Interviewer: The target is pyridoxamine 5'-phosphate oxidase family protein from Nocardia.

Target sequence: MSRADGDREQLYRILDTGLLCHVAVILDGVPTVQPTGYGRDGNTLYIRSVAAAEGLRRAAAEHMSVCVTQLDGIVYGRSAMQFSMNYRIVTVQGKAIDILDEEGKRRGLRAVLEQIAPGSWDYARRPDAEELAAAAVLALDLSAARVAVRTGGPCDRLEDIAAQEVWAGELPVARPGWGTPIPAADLGAELAVPAHIRDR

Starting binder: GDRILPFYLERITDGVYEEKPLSFTVEQAKELLEIIKNIDDEDELYDALSDLLIEYYENDPDFPKYDGIRIER

In silico complex, binder last:
Amino acid sequence: MSRADGDREQLYRILDTGLLCHVAVILDGVPTVQPTGYGRDGNTLYIRSVAAAEGLRRAAAEHMSVCVTQLDGIVYGRSAMQFSMNYRIVTVQGKAIDILDEEGKRRGLRAVLEQIAPGSWDYARRPDAEELAAAAVLALDLSAARVAVRTGGPCDRLEDIAAQEVWAGELPVARPGWGTPIPAADLGAELAVPAHIRDR
Amino acid sequence: GDRILPFYLERITDGVYEEKPLSFTVEQAKELLEIIKNIDDEDELYDALSDLLIEYYENDPDFPKYDGIRIER
């Protein structure tokens, strides 16, 4: 495997383990940031646009930045100035493409849904023609995406290392499980939690 | 005062930046401090530090994953 193939796989792994991204656009001259869900299919990032967001869609077509961040830990230094965080970050910038065709919208909506809720596209009712016509799906090419990674401990001053007077190290983020599903208030009593939710 | 320089393994390629700070034993930290204390010329200092850091890390299994060692001013 070439280094470039490994870098693409690293990029995809960071994207595929995230749930939320932050989208930045310039709206009427103002930097605007919106957190949202996303999904990936191949080298394309999909975002479901909010229905009230015609200005946002126009702004994204001019220039859109997307950031996905995985916080991996807190780094404790021997002095206050040497504290840091460990992370894996993807950023990508470009002109968003408004997906207009039904098959493209299905592909994008599936990618976004499966990112946040694996197994749900095949289980829940899929969109009908009216829902697809109303849906807003943005696509962004990942070819210019960038990765930033920090691992390891603090960059302490050598004197502080030599002195050995202050604890230093990493406090990793624990990966908690999911809590117990809470049924919708209008759910019938006989419908059990499906396996793709129960076993997440 | 002594100049204290952060040291990193880093990889910088088009679109990727990865860094991992170096760690040192107490003895290594003292050795590096003596070099910093005793060399005033910046080019000589960076050459001496680079030689020693490579000696410390050339056999580290993570070393080939990075493009080199960065010494931050």
């Amino acid at each position: 495997m070439s280094r470039a193939d490994g870098d693409r796989e690293q990029l995809y792994r960071i994207l595929d383990t995230g749930l939320l991204c932050h989208v930045a656009v310039i709206l009427d001259g103002v930097p605007t940031v919106q957190p949202t869900g996303y999904g990936r299919d191949g080298n394309t990032l999909y975002i479901r646009s909010v229905a009230a967001a015609e200005g946002l869609r126009r702004a994204a077509a001019e220039h859109m930045s997307v950031c996905v961040t995985q916080l991996d830990g807190i780094v404790y230094g021997r002095s206050a100035m040497q504290f840091s965080m460990n992370y894996r970050i993807v950023t990508v910038q470009g002109k968003a493409i408004d997906i207009l065709d039904e098959e493209g919208k299905r592909r994008g909506l599936r990618a976004v849904l499966e990112q946040i809720a694996p197994g749900s596209w095949d289980y829940a009712r899929r969109p009908d023609a009216e829902e697809l016509a109303a849906a807003a799906v943005l696509a962004l090419d990942l070819s210019a995406a960038r990765v930033a990674v920090r691992t390891g401990g603090p960059c302490d001053r050598l004197e502080d290392i030599a002195a050995q007077e202050v604890w230093a190290g990493e406090l990793p983020v624990a990966r908690p499980g999911w809590g117990t599903p809470i049924p919708a208030a209008d759910l019938g009593a006989e419908l059990a939690v499906p396996a793709h939710i129960r076993d997440r | 005062g002594d100049r204290i320089l952060p040291f990193y393994l880093e990889r910088i390629t088009d679109g990727v930046y990865e860094e991992k700070p170096l760690s040192f034993t107490v003895e290594q930290a003292k050795e590096l401090l003596e070099i910093i204390k005793n060399i005033d010329d910046e080019d000589e200092l960076y050459d001496a530090l680079s030689d020693l850091l490579i000696e410390y890390y050339e056999n580290d299994p993570d070393f080939p994953k990075y493009d080199g060692i960065r010494i931050e001013r």

All structures and binding effects here are computed predictions, not experimental results.

What happens with E18R, in the binder's second strand, and I36K, in its first helix?

Designer: The variant ranks about the same, so the starting sequence remains the working design. Both mutations add positive charge, but neither sequence has a reliable placement on the target, leaving no contacts to compare.

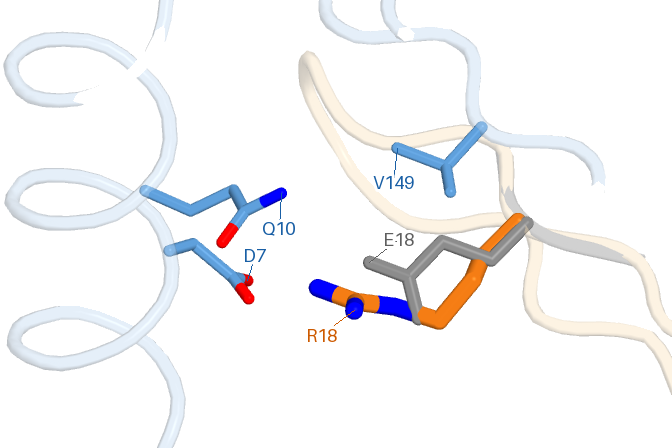
E18R beside target Asp7, Gln10 and Val149, with the old side chain gray, the new one orange and target residues blue. Only one of the repeated predictions is pictured each time, with dashes for its possible hydrogen bonds; only those that persist from model to model count as bonds in the text.

Interviewer: What about P6Y and I12D, both in the first strand?

Designer: That ranks far higher and becomes the working design. The binder now has a defined pose, its Tyr6 hydrogen-bonding to target Gln82 and resting against Cys155, Asp156 and Arg157. Binder Asp12 makes no consistent contact. Tyrosine offers a broad surface and suits a strand better than proline, which may explain the gain, though either mutation could contribute.

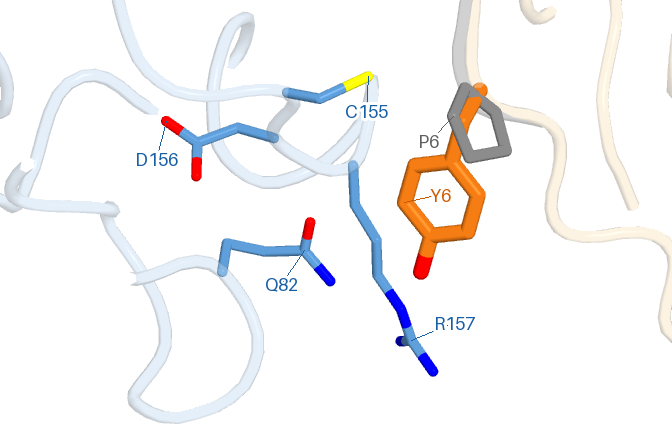
P6Y with target Gln82, Cys155, Asp156 and Arg157.

Interviewer: How do I4F, R11L, E19D and I36H fare?

Designer: They rank far lower, and the placement becomes uncertain. In the working design, binder Arg11 and Glu19 form salt bridges with target Asp7 and Arg150 respectively. Binder Ile4 meets target Arg157, and binder Ile36 grazes target Leu158. Leucine removes a charge and aspartate shortens a side chain, so both bridges may suffer.

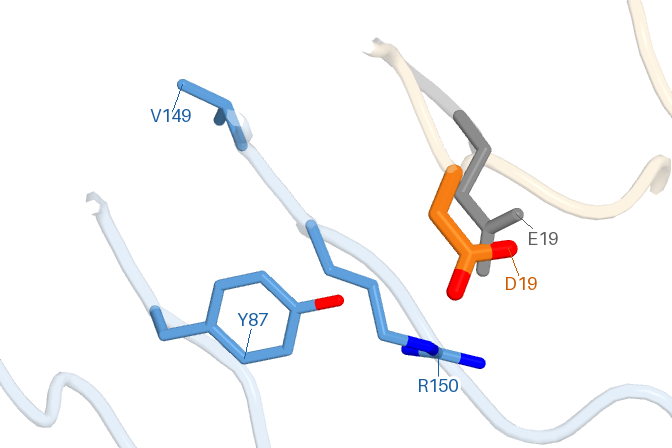
E19D with target Tyr87, Val149 and Arg150.

Interviewer: And the step combining Y8F, K20Q, F24R and D67E?

Designer: It also ranks far lower, without a dependable pose. Previously, binder Tyr8 met target Cys155, binder Lys20 brushed target Thr151 and Gly152, and binder Asp67 paired with target Arg3. The binder's loop residue Phe24 lay against target Leu158, so a charge beside that hydrophobic side chain is one plausible problem.

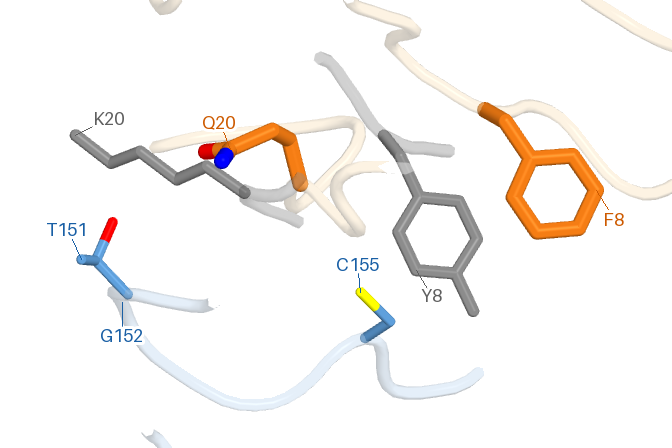
K20Q and Y8F with target Thr151, Gly152 and Cys155.

Interviewer: What comes of F24L, L33M, Y56F and Y57L?

Designer: The ranking is essentially level, so the working design stays. Binder Met33, in the first helix, keeps leucine's contacts with target Leu158 and Glu159, while binder Leu24 only skims target Leu158 and Ile161. Positions 56 and 57, in the second helix, make no consistent contact either way. Binder Tyr6 loses its hydrogen bond, and binder Lys20 settles against target Thr151. These hydrophobic replacements seem tolerated together.

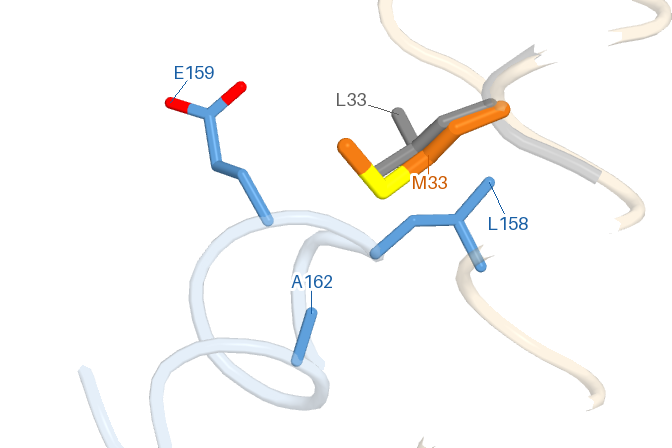
L33M with target Leu158, Glu159 and Ala162.

Interviewer: Where do Y17F, E18K, T25P and I36V land?

Designer: They rank lower. Binder Phe17 preserves the backbone hydrogen bonds to the target strand at Val147 and Val149, and binder Val36 still grazes target Leu158. However, binder Lys18 lacks glutamate's hydrogen bond to target Gln10, and binder Pro25 loses a faint contact with target Ile161. The salt bridge to target Arg150 also disappears, so the cost may be spread across the interface.

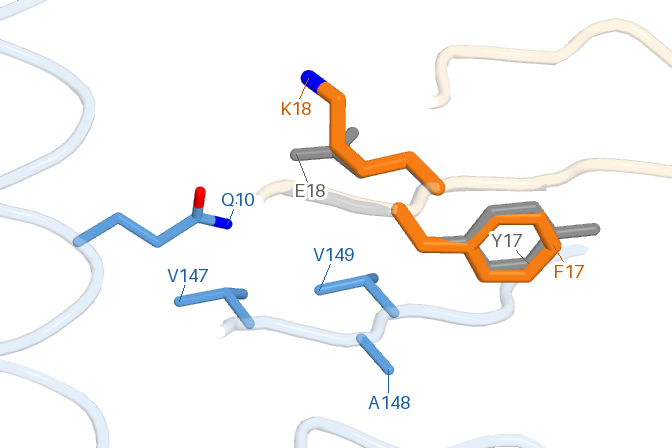
Y17F and E18K with target Gln10, Val147, Ala148 and Val149.

Interviewer: What do E19N and I36R do?

Designer: The pair ranks far lower, with no trustworthy placement. Binder Glu19 had bonded through its backbone to target Val149 and Thr151, and through its charge to Arg150. Neutral asparagine cannot supply that salt bridge, though arginine at binder position 36, near target Leu158, could also be responsible.

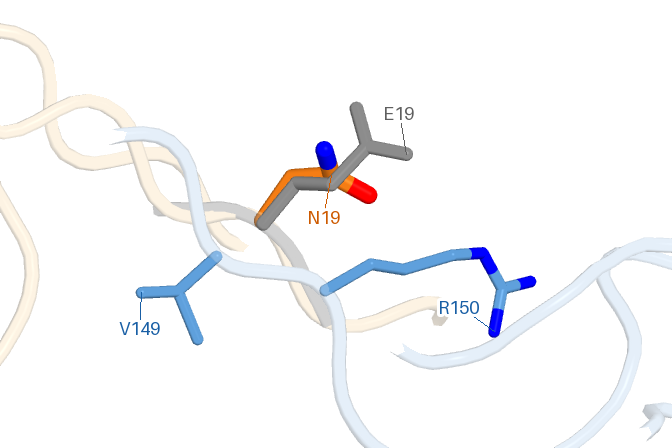
E19N laid onto the earlier design's pose, with target Val149 and Arg150.

Interviewer: How about Y6E, F24W, L33V and D67P?

Designer: This variant ranks far lower and cannot be placed reliably. The binder gives up the ring lying along target Cys155 to Arg157 and the acid paired with target Arg3, while its side chains beside target Leu158 change size. Proline may also distort the binder's third strand. These effects cannot be separated.

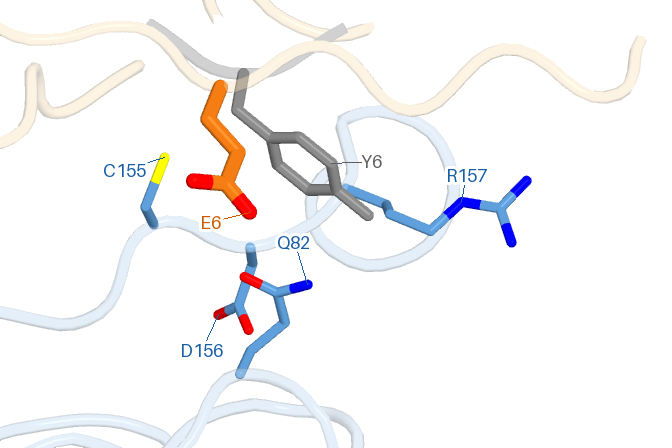
Y6E with target Gln82, Cys155, Asp156 and Arg157.

Interviewer: And Y6K with L33H?

Designer: Far lower in the ranking again. Binder Lys6 retains only target Cys155 from tyrosine's contacts. Binder His33 stays against target Leu158 and Glu159, even adding a hydrogen bond to the latter. That bond presumably cannot offset losing the tyrosine ring, the hydrophobic leucine, or both.

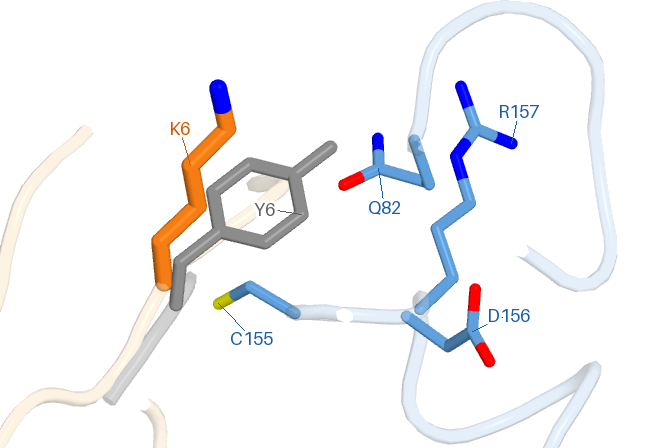
Y6K with target Gln82, Cys155, Asp156 and Arg157.

Interviewer: What follows from R11E and E18L, in the first and second strands?

Designer: The design ranks far lower. Binder Arg11 paired with target Asp7 while sitting near the like-charged target Arg3. Glutamate reverses this, pairing with Arg3 but approaching Asp7, so one possible repulsion replaces another. Binder Leu18 keeps contact with target Val149 but cannot hydrogen-bond to Gln10. The original polar arrangement appears to fit this target helix better.

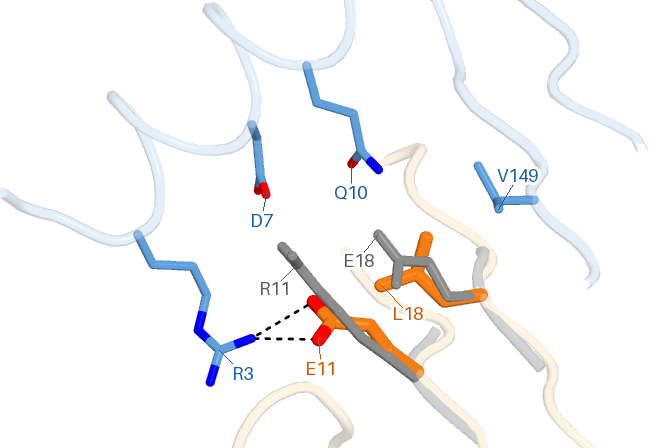
R11E and E18L with target Arg3, Asp7, Gln10 and Val149.

Interviewer: How does the step with I4D, E18Q, E19Y and P21W turn out?

Designer: It ranks far lower. Binder Asp4 gains a salt bridge to target Arg157 but sits near the negative Glu159. Binder Tyr19 trades the bridge to target Arg150 for a hydrogen bond to target Tyr87. Binder Gln18 loses target Gln10, binder Trp21 loses target Pro154, and binder Tyr6 loses target Gln82 and Asp156. The new contacts apparently fail to repay those losses.

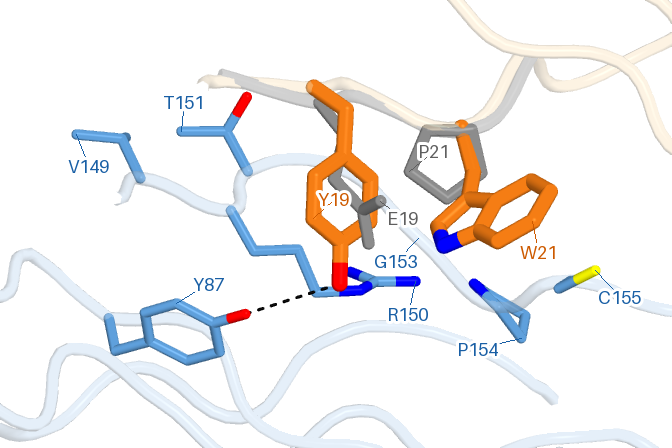
P21W and E19Y with target Tyr87, Arg150, Thr151, Pro154 and Cys155.

Interviewer: What about R11F with the loop mutation T25Q?

Designer: Together they rank lower. Binder Phe11 still lies against target Arg3 but cannot pair with Asp7, and binder Gln25 loses the light touch on target Ile161. Binder Glu18 gains a salt bridge to target Arg3, while binder Glu19 and Asp67 lose theirs. That reshuffling of charge pairs may account for the decline.

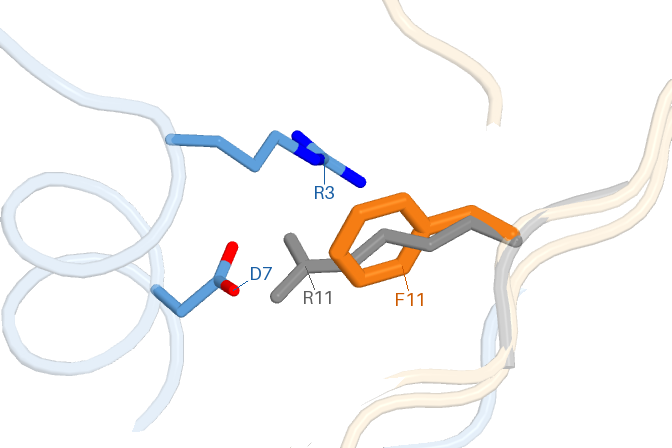
R11F with target Arg3 and Asp7.

Interviewer: What is the result of F7I, G15Y, L32F and I36V?

Designer: A far lower rank, and an unresolved pose. Binder Phe7, Leu32 and, marginally, Ile36 all contacted target Leu158, so the surface around it is reshaped. Binder Gly15, in a loop, made a backbone hydrogen bond to target Val147. Tyrosine might crowd that spot or resist a bend that glycine permits.

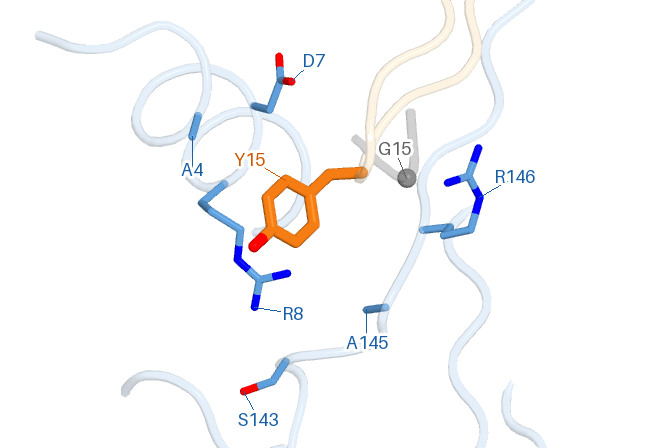
G15Y with target Ala4, Asp7, Arg8, Ser143, Ala145 and Arg146.

Interviewer: And F7W with E18R?

Designer: These rank far lower too, with no convincing placement. Tryptophan may be too bulky where binder Phe7 met target Leu158, and arginine reverses the charge where binder Glu18 bonded to target Gln10. E18R was part of a neutral step earlier, but that starting design had no defined pose to lose.

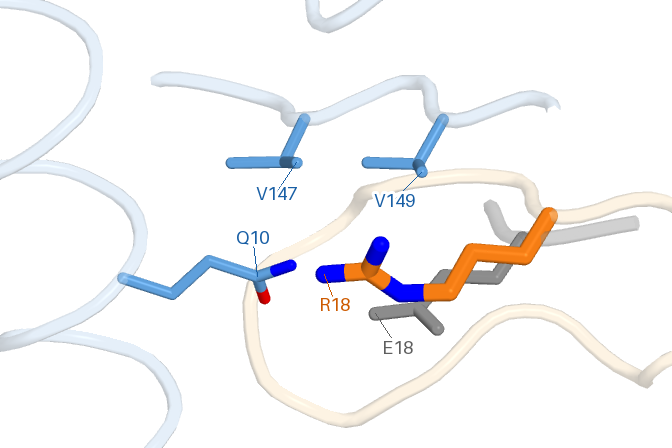
E18R laid onto the earlier design's pose, with target Gln10, Val147 and Val149.

Interviewer: How do F24M and L33R compare with the working design?

Designer: They rank far lower. Binder Met24 contacts target Leu158 and now Ile161, and binder Arg33 keeps target Leu158 and Glu159. Binder Tyr6 loses its hydrogen bond, but that also happened in a level step, so the contacts explain little. One possibility is that a charged group sits poorly against target Leu158.

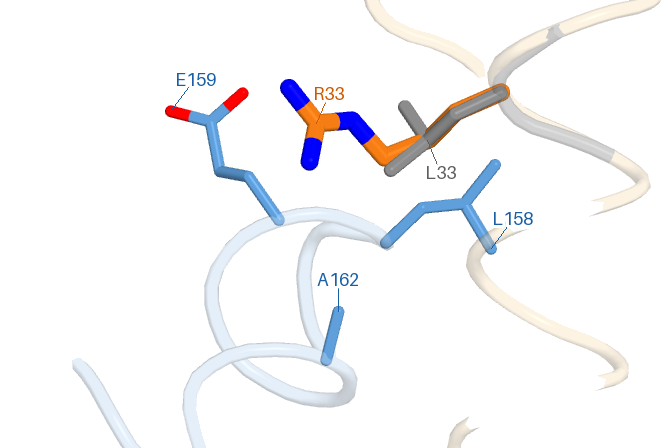
L33R with target Leu158, Glu159 and Ala162.

Interviewer: What happens with D2N, I4T, L9Y and T13S, in the opening loop and first strand?

Designer: This ranks higher, and all four mutations enter the working design. The contacts do not show why. Binder Thr4 meets target Arg157 as isoleucine did, and binder Ser13 grazes target Arg3 as threonine did. Binder positions 2 and 9 still lack consistent contacts. The gain comes even though binder Tyr6 leaves target Gln82 and binder Tyr8 leaves target Cys155, suggesting those contacts are dispensable.

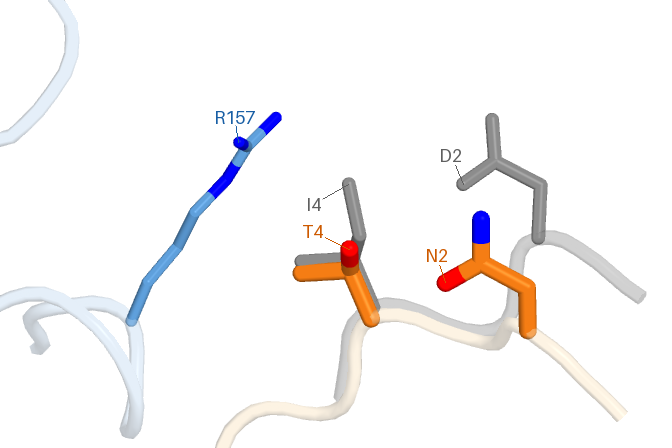
I4T and D2N with target Arg157.

Interviewer: From there, what do R11E and P21S do?

Designer: They send the design far lower in rank. Binder Glu11 holds neither of arginine's partners, target Arg3 and Asp7. In the second strand, binder Ser21 gains hydrogen bonds to the target backbone at Thr151 and Gly153, but gives up proline's fit against Arg150, Pro154 and Cys155. Binder Tyr6 and Glu18 also lose contacts, which suggests a wider loosening.

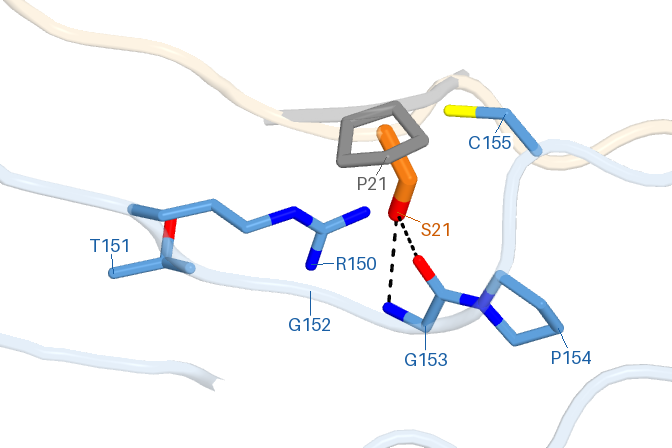
P21S with the target stretch from Arg150 to Cys155.

Interviewer: And R11M with S13H?

Designer: That pair ranks far lower, leaving the working design unchanged. Binder His13 makes fuller contact with target Arg3, but binder Met11 only brushes it and cannot bridge to target Asp7. Binder Glu19 also loses its bridge to target Arg150. A long side chain without arginine's charge seems insufficient, although histidine may share the blame.

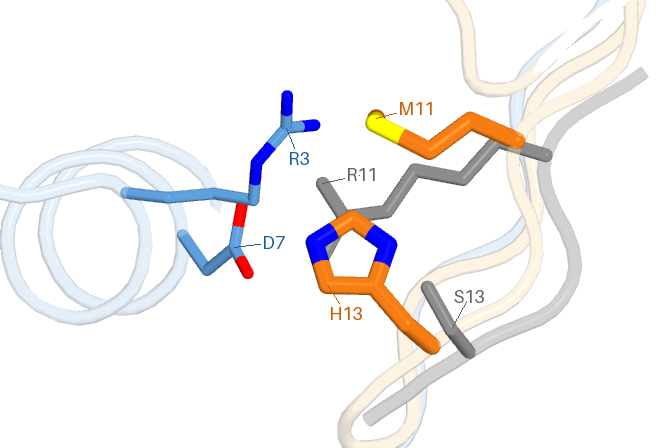
R11M and S13H with target Arg3 and Asp7.

Interviewer: Which design ranks highest overall?

Designer: The one carrying P6Y and I12D, followed by D2N, I4T, L9Y and T13S. It ranks far higher than the start, and its interface is predicted with confidence.

Final binder: GNRTLYFYYERDSDGVYEEKPLSFTVEQAKELLEIIKNIDDEDELYDALSDLLIEYYENDPDFPKYDGIRIER

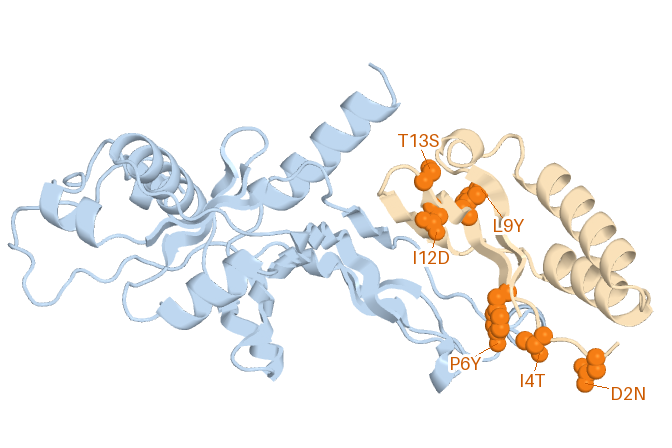
The final complex, with the target pale blue, the binder pale orange and side chains that differ from the start as orange spheres.

Interviewer: What does this target want from a binder?

Designer: The predictions favor backbone pairing of binder Gly15, Tyr17 and Glu19 with the target's Val147, Val149 and Thr151. Around that, they favor matched polar side chains: binder Arg11 for target Asp7, binder Glu18 for target Gln10, binder Glu19 for target Arg150, and binder Asp67 for target Arg3.

They also favor binder Tyr6 and Pro21 against the target loop from Pro154 to Arg157, and hydrophobic side chains at binder positions 7, 24, 32 and 33 around target Leu158. Leucine at 24 and methionine at 33 appear acceptable.

They argue against putting charge or extra bulk into that cluster, replacing binder Tyr6 with a charged residue, enlarging binder Gly15, or trading established salt bridges for new contacts. Because every step combines mutations, each single-position preference remains an inference.